# Nanobody variants against a Halomonadaceae winged helix-turn-helix protein

The target was a winged helix-turn-helix domain-containing protein from Halomonadaceae.

Target sequence: MTINSTDSASQRIRILARLKRGPVTTLELLQEENILRPGARICELREKGHDIRTHLQDVIDPWGRKHSRVALYYLPTGTNSTKGGV

Starting nanobody (VHH), numbered sequentially along the chain: QVQLVESGGGLVQAGGSLRLSCAASRRLSDIYAMAWFRQAPGKEREFVAKILLEVNYPTYGDSVKGRFTISRDKGKNTVYLQMDSLKPEDTAVYYCAAKDDDYTNDKEEDFEYWGQGTQVTVSS

All structures and binding outcomes described here are computational predictions, and none was measured in an experiment.

## CDR3 and CDR2 around target His55

The replacement Y103R, in the nanobody's CDR3, made binding more likely by the model. The starting design could not be placed on the target with confidence, so there were no reliable Tyr103 contacts to compare. Arg103 itself made no consistent contact with the target. Exchanging an aromatic ring for a flexible, positively charged side chain may have altered the loop's shape or charge balance, but the contacts did not explain the gain. This variant became the incumbent, the design on which later variants were built and against which they were judged.

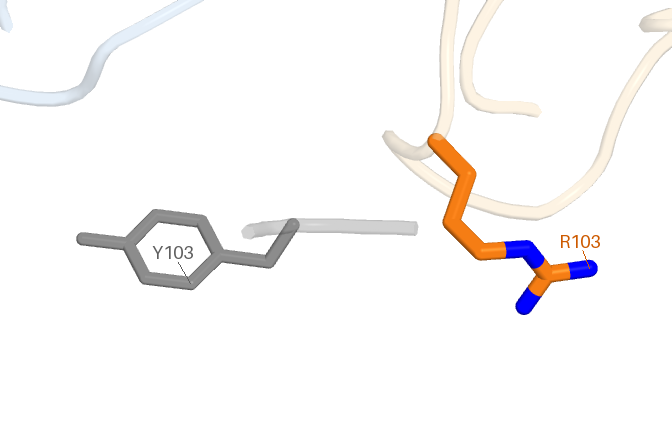
Y103R with the old binder laid onto the new pose, the old side chain in gray and the new one in orange; target residues, blue in the close-ups, are too distant to appear here. Each close-up shows one of several predicted models, with close polar atoms joined by dashes; the text goes by what most predictions agree on, which may be fewer bonds.

L52S/T104L, which changed both CDR2 and CDR3, scored far below the incumbent and was discarded. Nanobody Leu52 and Thr104 had both rested against His55, a strand residue of the target, whereas the variant had no dependable binding pose. Serine removes most of leucine's nonpolar surface, and leucine in place of threonine adds bulk while giving up a hydroxyl. Either could have disturbed the fit around the histidine ring, and their effects could not be separated.

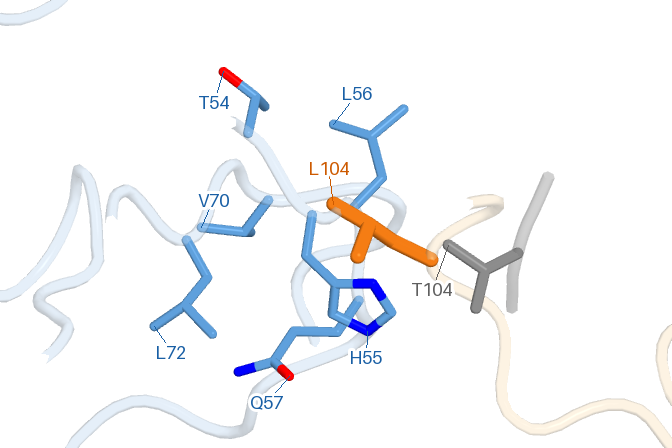
T104L, with the variant laid onto the earlier design's pose, beside target Thr54, His55, Leu56, Gln57, Val70 and Leu72.

With T104M/D106Q, both in CDR3, the predicted chance of binding was essentially unchanged. Met104 lay against target His55 much as threonine had. Nanobody Asp106 had only grazed Asp58, in a target loop, and Gln106 made fuller contact with it. A neutral amide is chemically a more comfortable neighbour for a carboxylate than another acid is, but the closer contact brought no net benefit, and the pair was not retained.

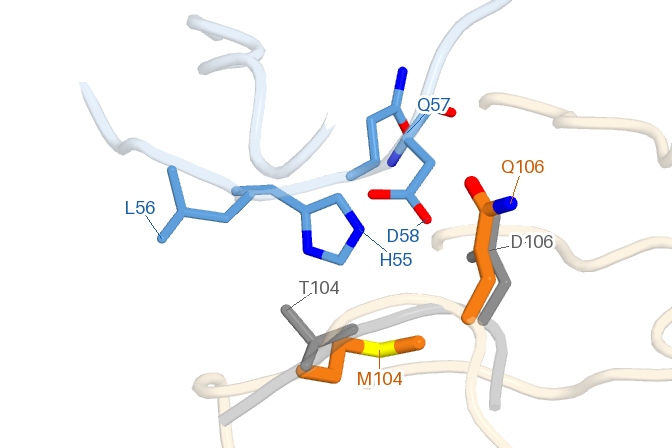
T104M and D106Q alongside target His55, Leu56, Gln57 and Asp58.

L52I in CDR2 was expected to hurt binding severely. Leu52 had packed against target His55, and with isoleucine the model no longer settled on a reliable complex. The two residues have the same size and similar hydrophobicity, but isoleucine branches nearer the backbone. The result suggested that shape mattered at this position and that nonpolar character alone was insufficient. Leu52 stayed.

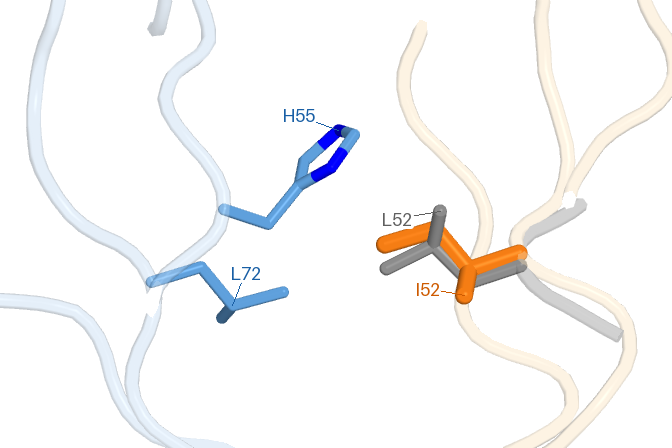
L52I near target His55 and Leu72.

D106Q on its own scored level with the incumbent. The CDR3 aspartate's marginal contact with target Asp58 gave way to an equally marginal one between glutamine and Thr54, on the target strand. Removing the charge evidently did not give this side chain a firm partner in this background, and the replacement was not carried forward.

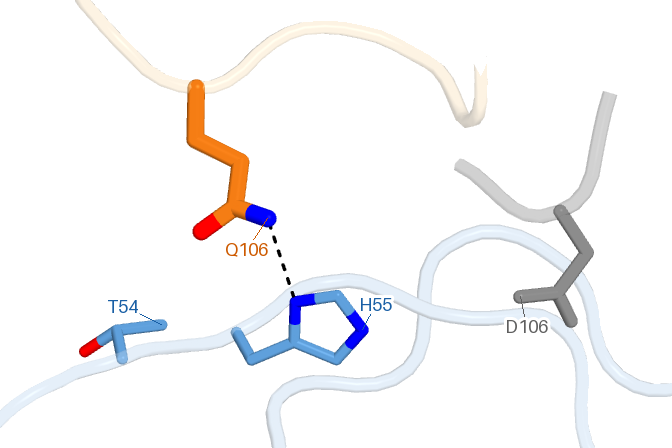
D106Q, with the old binder laid onto the new pose, near target Thr54 and His55.

## CDR2 at the Pro76–Thr77 loop

The model rated E54Y, in CDR2, much less likely to bind. Nanobody Glu54 had lain against target Pro76 and was hydrogen-bonded to Thr77, with the backbone of each partner taking part. With tyrosine there was no trustworthy pose. Although an aromatic ring can stack well on proline, it is bulkier than glutamate and cannot reproduce a carboxylate's hydrogen-bonding geometry, which may explain why it did not suit this loop. The incumbent kept Glu54.

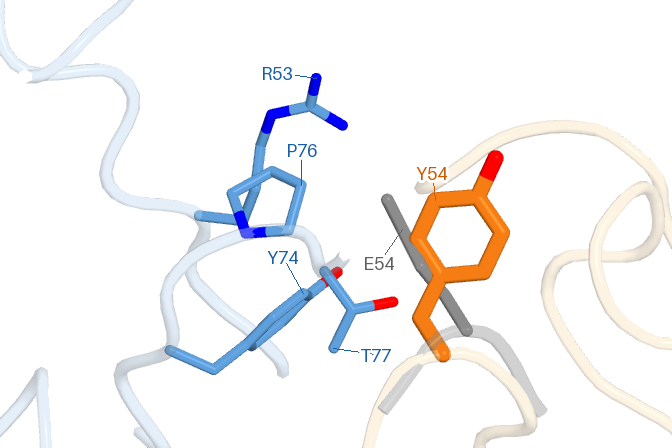
E54Y with target Arg53, Tyr74, Pro76 and Thr77.

## The binder loops along His55–Asp58

The CDR3 pair D106Q/E112D was expected neither to help nor to hurt. Where Asp106 had scarcely reached target Asp58, Gln106 packed against it and formed a hydrogen bond to its backbone. Nanobody residue 112 had no stable target contact as either glutamate or the shorter aspartate. The new hydrogen bond was chemically reasonable, yet it did not translate into a better overall prediction, and the incumbent stood.

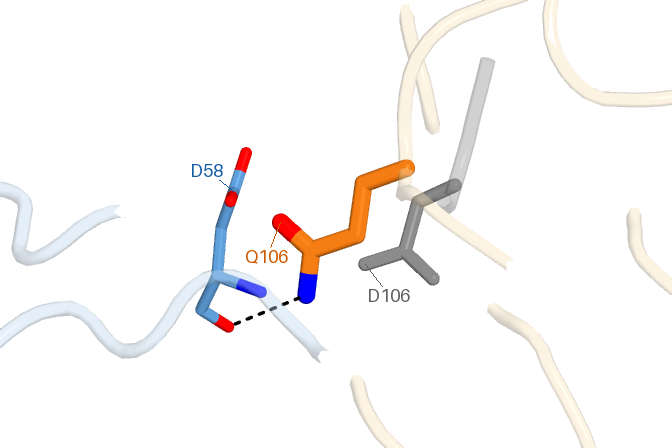
D106Q, from the D106Q/E112D variant, next to target Asp58.

T104M alone also left the modelled likelihood of binding about where it was. Thr104 in CDR3 had contacted target His55, while the longer, more flexible methionine lay against the neighbouring Leu56. Methionine and leucine are well-matched nonpolar partners, but this appeared to be an even exchange of one contact for another. The variant was set aside.

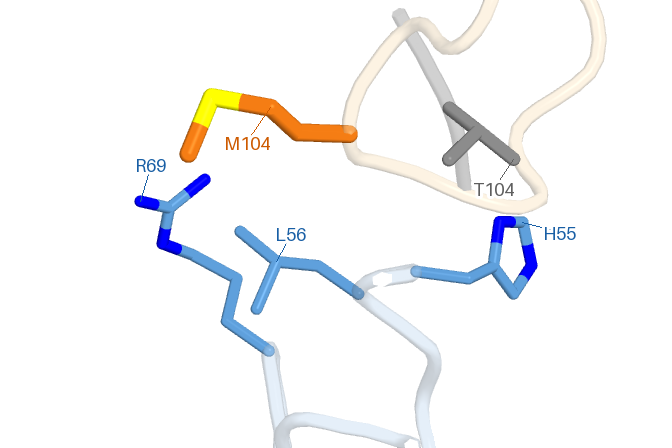
T104M among target His55, Leu56 and Arg69.

K99G/T104M, again in CDR3, scored above the incumbent and took its place. Neither Lys99 nor Gly99 touched the target consistently. At position 104, threonine's packing on target His55 was replaced by a hydrogen bond from the methionine backbone to that residue. Because T104M alone had made no difference, the gain required K99G, whether by itself or in combination with methionine. Removing a long, charged side chain near the base of CDR3 and freeing the backbone there may have let the loop sit differently against the strand. The incumbent now carried Gly99, Arg103 and Met104.

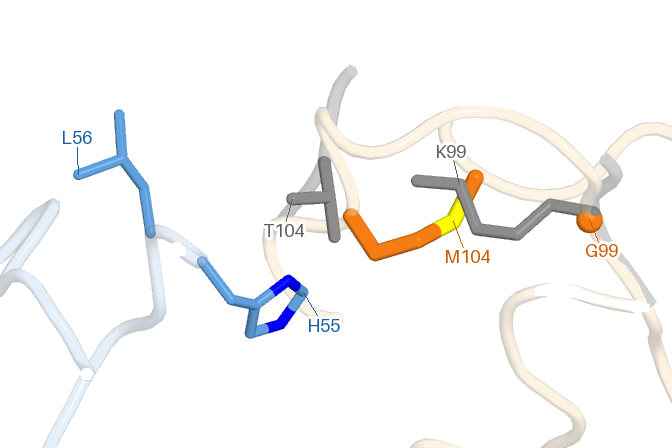
T104M and K99G, shown with target His55 and Leu56.

For L52E in CDR2, the prediction fell far below the incumbent. Leucine's contact with target His55 was gone along with any credible pose. Glutamate can pair with histidine in principle, but here it put a charge where a nonpolar side chain had covered the ring. As with isoleucine, losing leucine's particular fit was a plausible cause, and the variant was dropped.

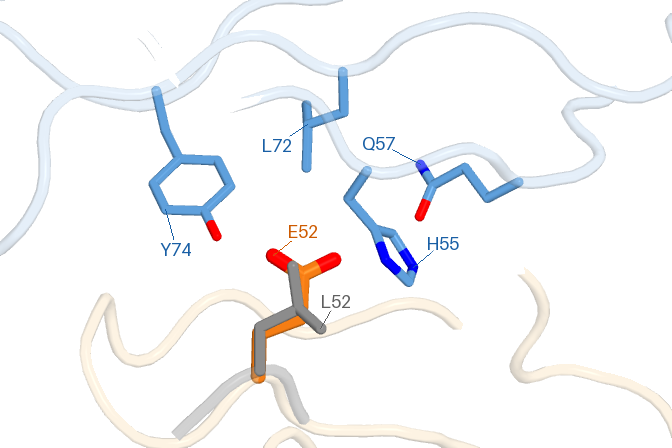
L52E, with the variant laid onto the earlier design's pose, near target His55, Gln57, Leu72 and Tyr74.

D106Q, made on the incumbent containing Gly99 and Met104, was much more likely to bind by the model, and it became the new incumbent. In place of aspartate's glancing contact with target Asp58, Gln106 packed against Gln57 and Asp58 and hydrogen-bonded to the Asp58 backbone. Elsewhere, nanobody Lys50 gained a hydrogen bond to target Gln57, and Met104 gained contact with target Arg69.

Removing an acid from beside Asp58 probably helped, but could not be the whole explanation, since D106Q had been neutral in earlier backgrounds, even when it made a hydrogen bond to the same backbone. The earlier T104M/D106Q variant differed from this one only in having Lys99. Glycine at that position therefore seemed to allow CDR3 to benefit from the glutamine, with neighbouring contacts forming as well.

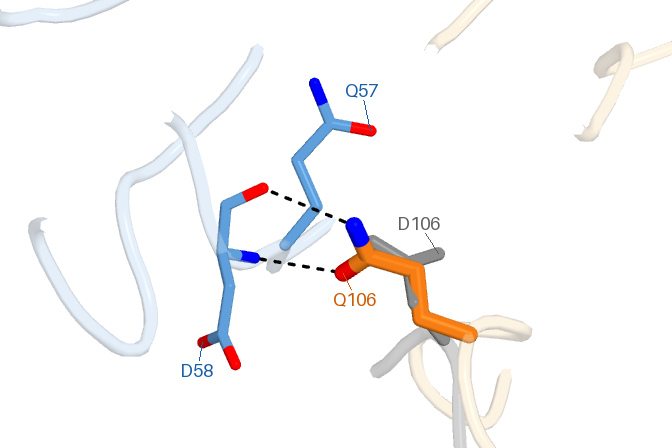
D106Q against target Gln57 and Asp58.

## CDR3 and CDR2 on either side of His55

N105G/E112D, both in CDR3, was expected to be strongly detrimental and was not adopted. Nanobody Asn105 had only brushed target His55, and Glu112 had no lasting target contact, yet the variant could not be positioned reliably. Lost contacts offered little explanation for so large a drop, and this variant alone could not show which replacement was responsible.

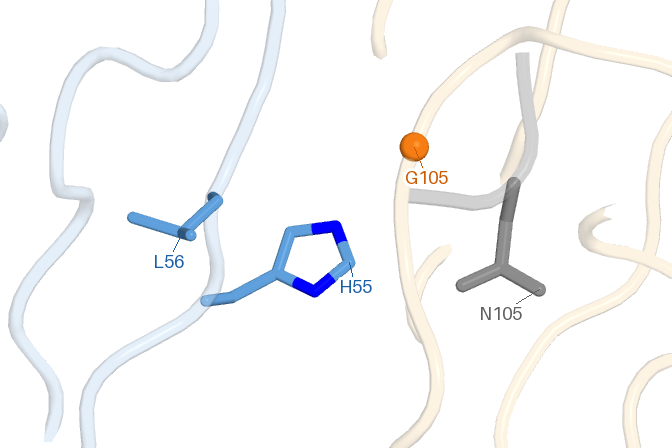
N105G, from the N105G/E112D variant, near target His55 and Leu56.

Another CDR3 pair, N105G/F111Y, likewise scored far below the incumbent and was discarded. Phe111 had made no regular contact with the target, and tyrosine adds only a hydroxyl to its ring. Again the light touch of Asn105 on target His55 was removed, and again no convincing pose emerged. Suspicion fell on the shared glycine, although the replacement at 111 could also have contributed.

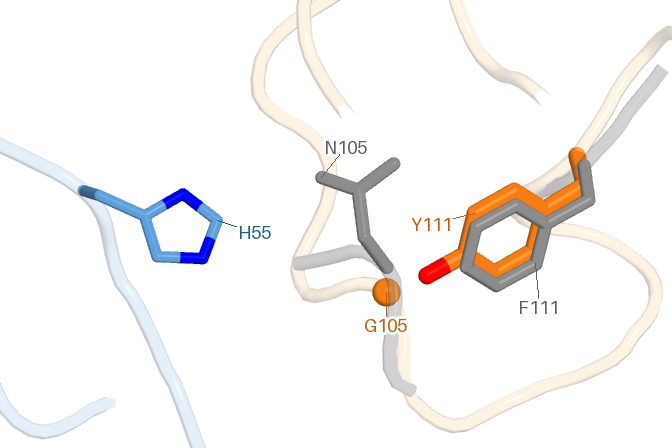
N105G and F111Y, shown with target His55.

N105G by itself made binding far less likely in the model. The pose again became uncertain, so this replacement was enough to account for both preceding losses, leaving the effects of E112D and F111Y in those variants unresolved. The faint contact between Asn105 and target His55 seemed too small to be the reason. More plausibly, asparagine helped shape the stretch of CDR3 between Met104 and Gln106, both of which engaged the target, and glycine left it too flexible. Asn105 was kept.

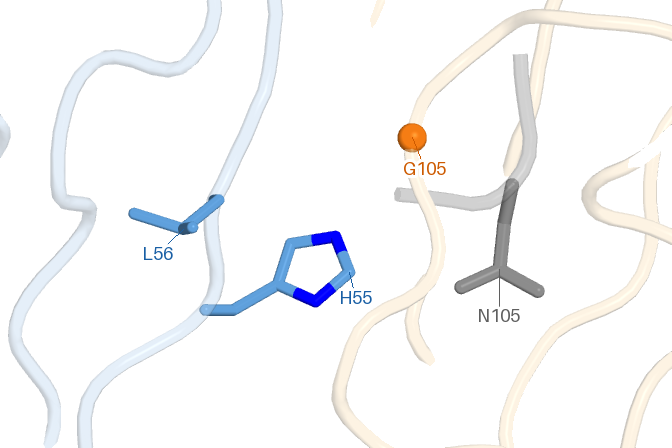
N105G as a single replacement, near target His55 and Leu56.

In CDR2, L52F was expected to hurt considerably. Phenylalanine might have stacked on target His55, where leucine had packed, but the model found no secure arrangement for the complex. The larger, rigid ring may not have fitted the available space. An isomer, an acid and an aromatic residue had now each done poorly as a single replacement, pointing to a narrow preference for leucine's shape. The incumbent was unchanged.

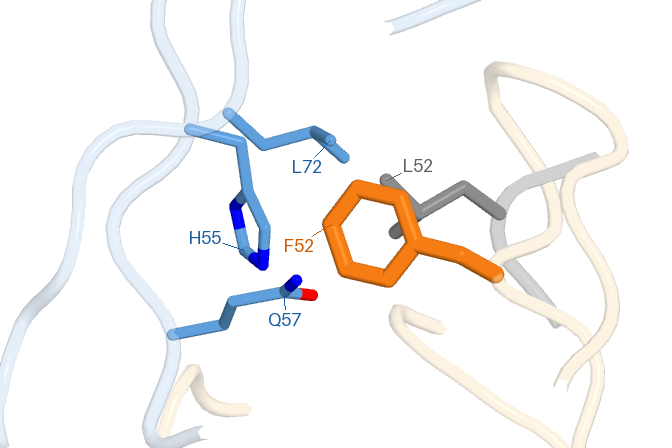
L52F beside target His55, Gln57 and Leu72.

L52T/M104V, spanning CDR2 and CDR3, came out far below the incumbent and was not kept. Leu52 had covered target His55, while Met104 had hydrogen-bonded to His55 through its backbone and reached target Leu56, Gln57 and Arg69. The variant had no well-defined pose. Threonine and valine are both short and branched close to the backbone, so neither would be expected to match the reach of the residue it replaced. Given the sensitivity of position 52, the loss could not be assigned to valine.

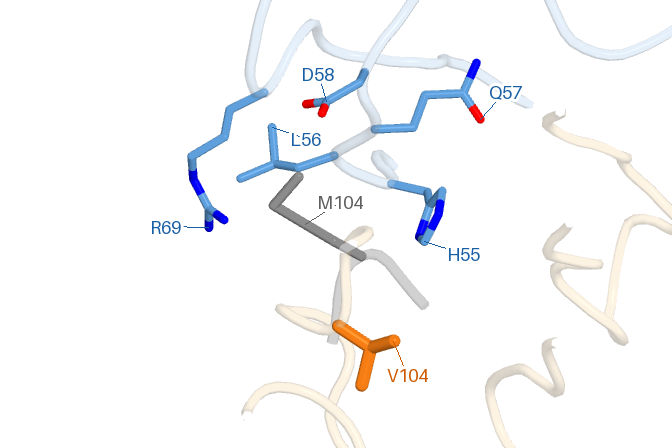
M104V, from the L52T/M104V variant, with target His55, Leu56, Gln57, Asp58 and Arg69.

## The Pro23–Leu72 patch and the Asp58 loop

Y57Q in CDR2 sharply lowered the modelled likelihood of binding. Nanobody Tyr57 had lain against Pro23 in a target loop and Leu72 on a target strand, and the glutamine variant lacked a reliable pose. A broad aromatic ring is well suited to covering these nonpolar side chains, whereas a slimmer, polar amide probably could not fill the same space. Tyr57 was retained.

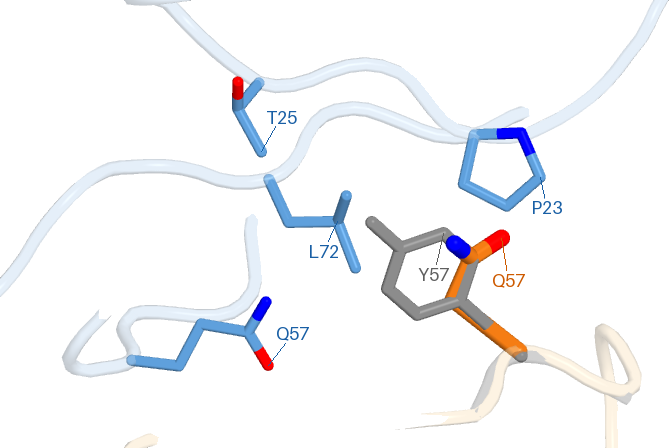
Y57Q, with the variant laid onto the earlier design's pose, near target Pro23, Thr25, Gln57 and Leu72.

The CDR3 pair D102T/Q106D scored far below the incumbent and was rejected. Nanobody Asp102 had hydrogen-bonded to target His55, but Thr102 made no persistent target contact. Reverting to Asp106 gave up glutamine's packing on target Gln57 and Asp58 and its hydrogen bond to the Asp58 backbone, and placed two negative charges close together. The hydrogen bond from nanobody Lys50 to target Gln57 also disappeared. Since the reversion undid the earlier large gain, it may have sufficed to cause the drop, and the separate cost of D102T remained unknown.

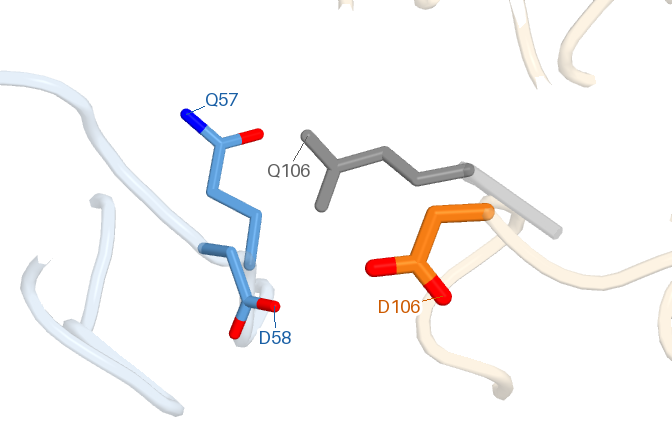
Q106D, from the D102T/Q106D variant, beside target Gln57 and Asp58.

## The resulting complex

The best design overall carried K99G/Y103R/T104M/D106Q, all in CDR3. By the model it was far more likely to bind than the starting nanobody, although its predicted interface was only moderately confident.

Final sequence: QVQLVESGGGLVQAGGSLRLSCAASRRLSDIYAMAWFRQAPGKEREFVAKILLEVNYPTYGDSVKGRFTISRDKGKNTVYLQMDSLKPEDTAVYYCAAGDDDRMNQKEEDFEYWGQGTQVTVSS

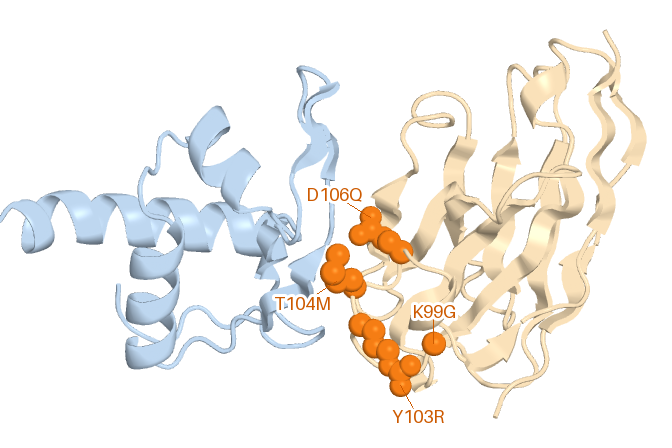
The whole final complex, with the target in pale blue, the binder in pale orange and the side chains that differ from the start as orange spheres.

## What the predictions favored at this site

The modelled interface centred on target His55 and the stretch running from it to Asp58. His55 was surrounded by hydrogen-bonding partners, namely nanobody Tyr32, Lys50, Asp102 and the Met104 backbone, with Tyr32 and Leu52 packing against it. Target Gln57 formed hydrogen bonds with nanobody Lys50 and Thr59. Nanobody Val55 lay against target Pro23 and Tyr74, and framework Asp62 against target Ile60. Of these residues, Tyr32, Lys50, Val55, Thr59 and Asp62 were never varied, so their importance rested on the modelled contacts alone.

In CDR2, the predictions favored leucine specifically at 52, an aromatic side chain at 57 to cover target Pro23 and Leu72, and glutamate over tyrosine at 54 for the Pro76–Thr77 loop. In CDR3, they favored a neutral amide at 106 beside target Asp58, a benefit seen only once Gly99 and Met104 were present. The long, flexible methionine at 104 reached target Leu56, Gln57 and Arg69, although it gave no advantage alone. Gly99, Arg103 and Asn105 mattered despite little or no target contact, probably through their influence on the loop.

The predictions argued against changing the shape or polarity of Leu52, putting a bulky ring at 54, exchanging the ring at 57 for a polar amide, introducing glycine at 105, and restoring an acid at 106 next to target Asp58.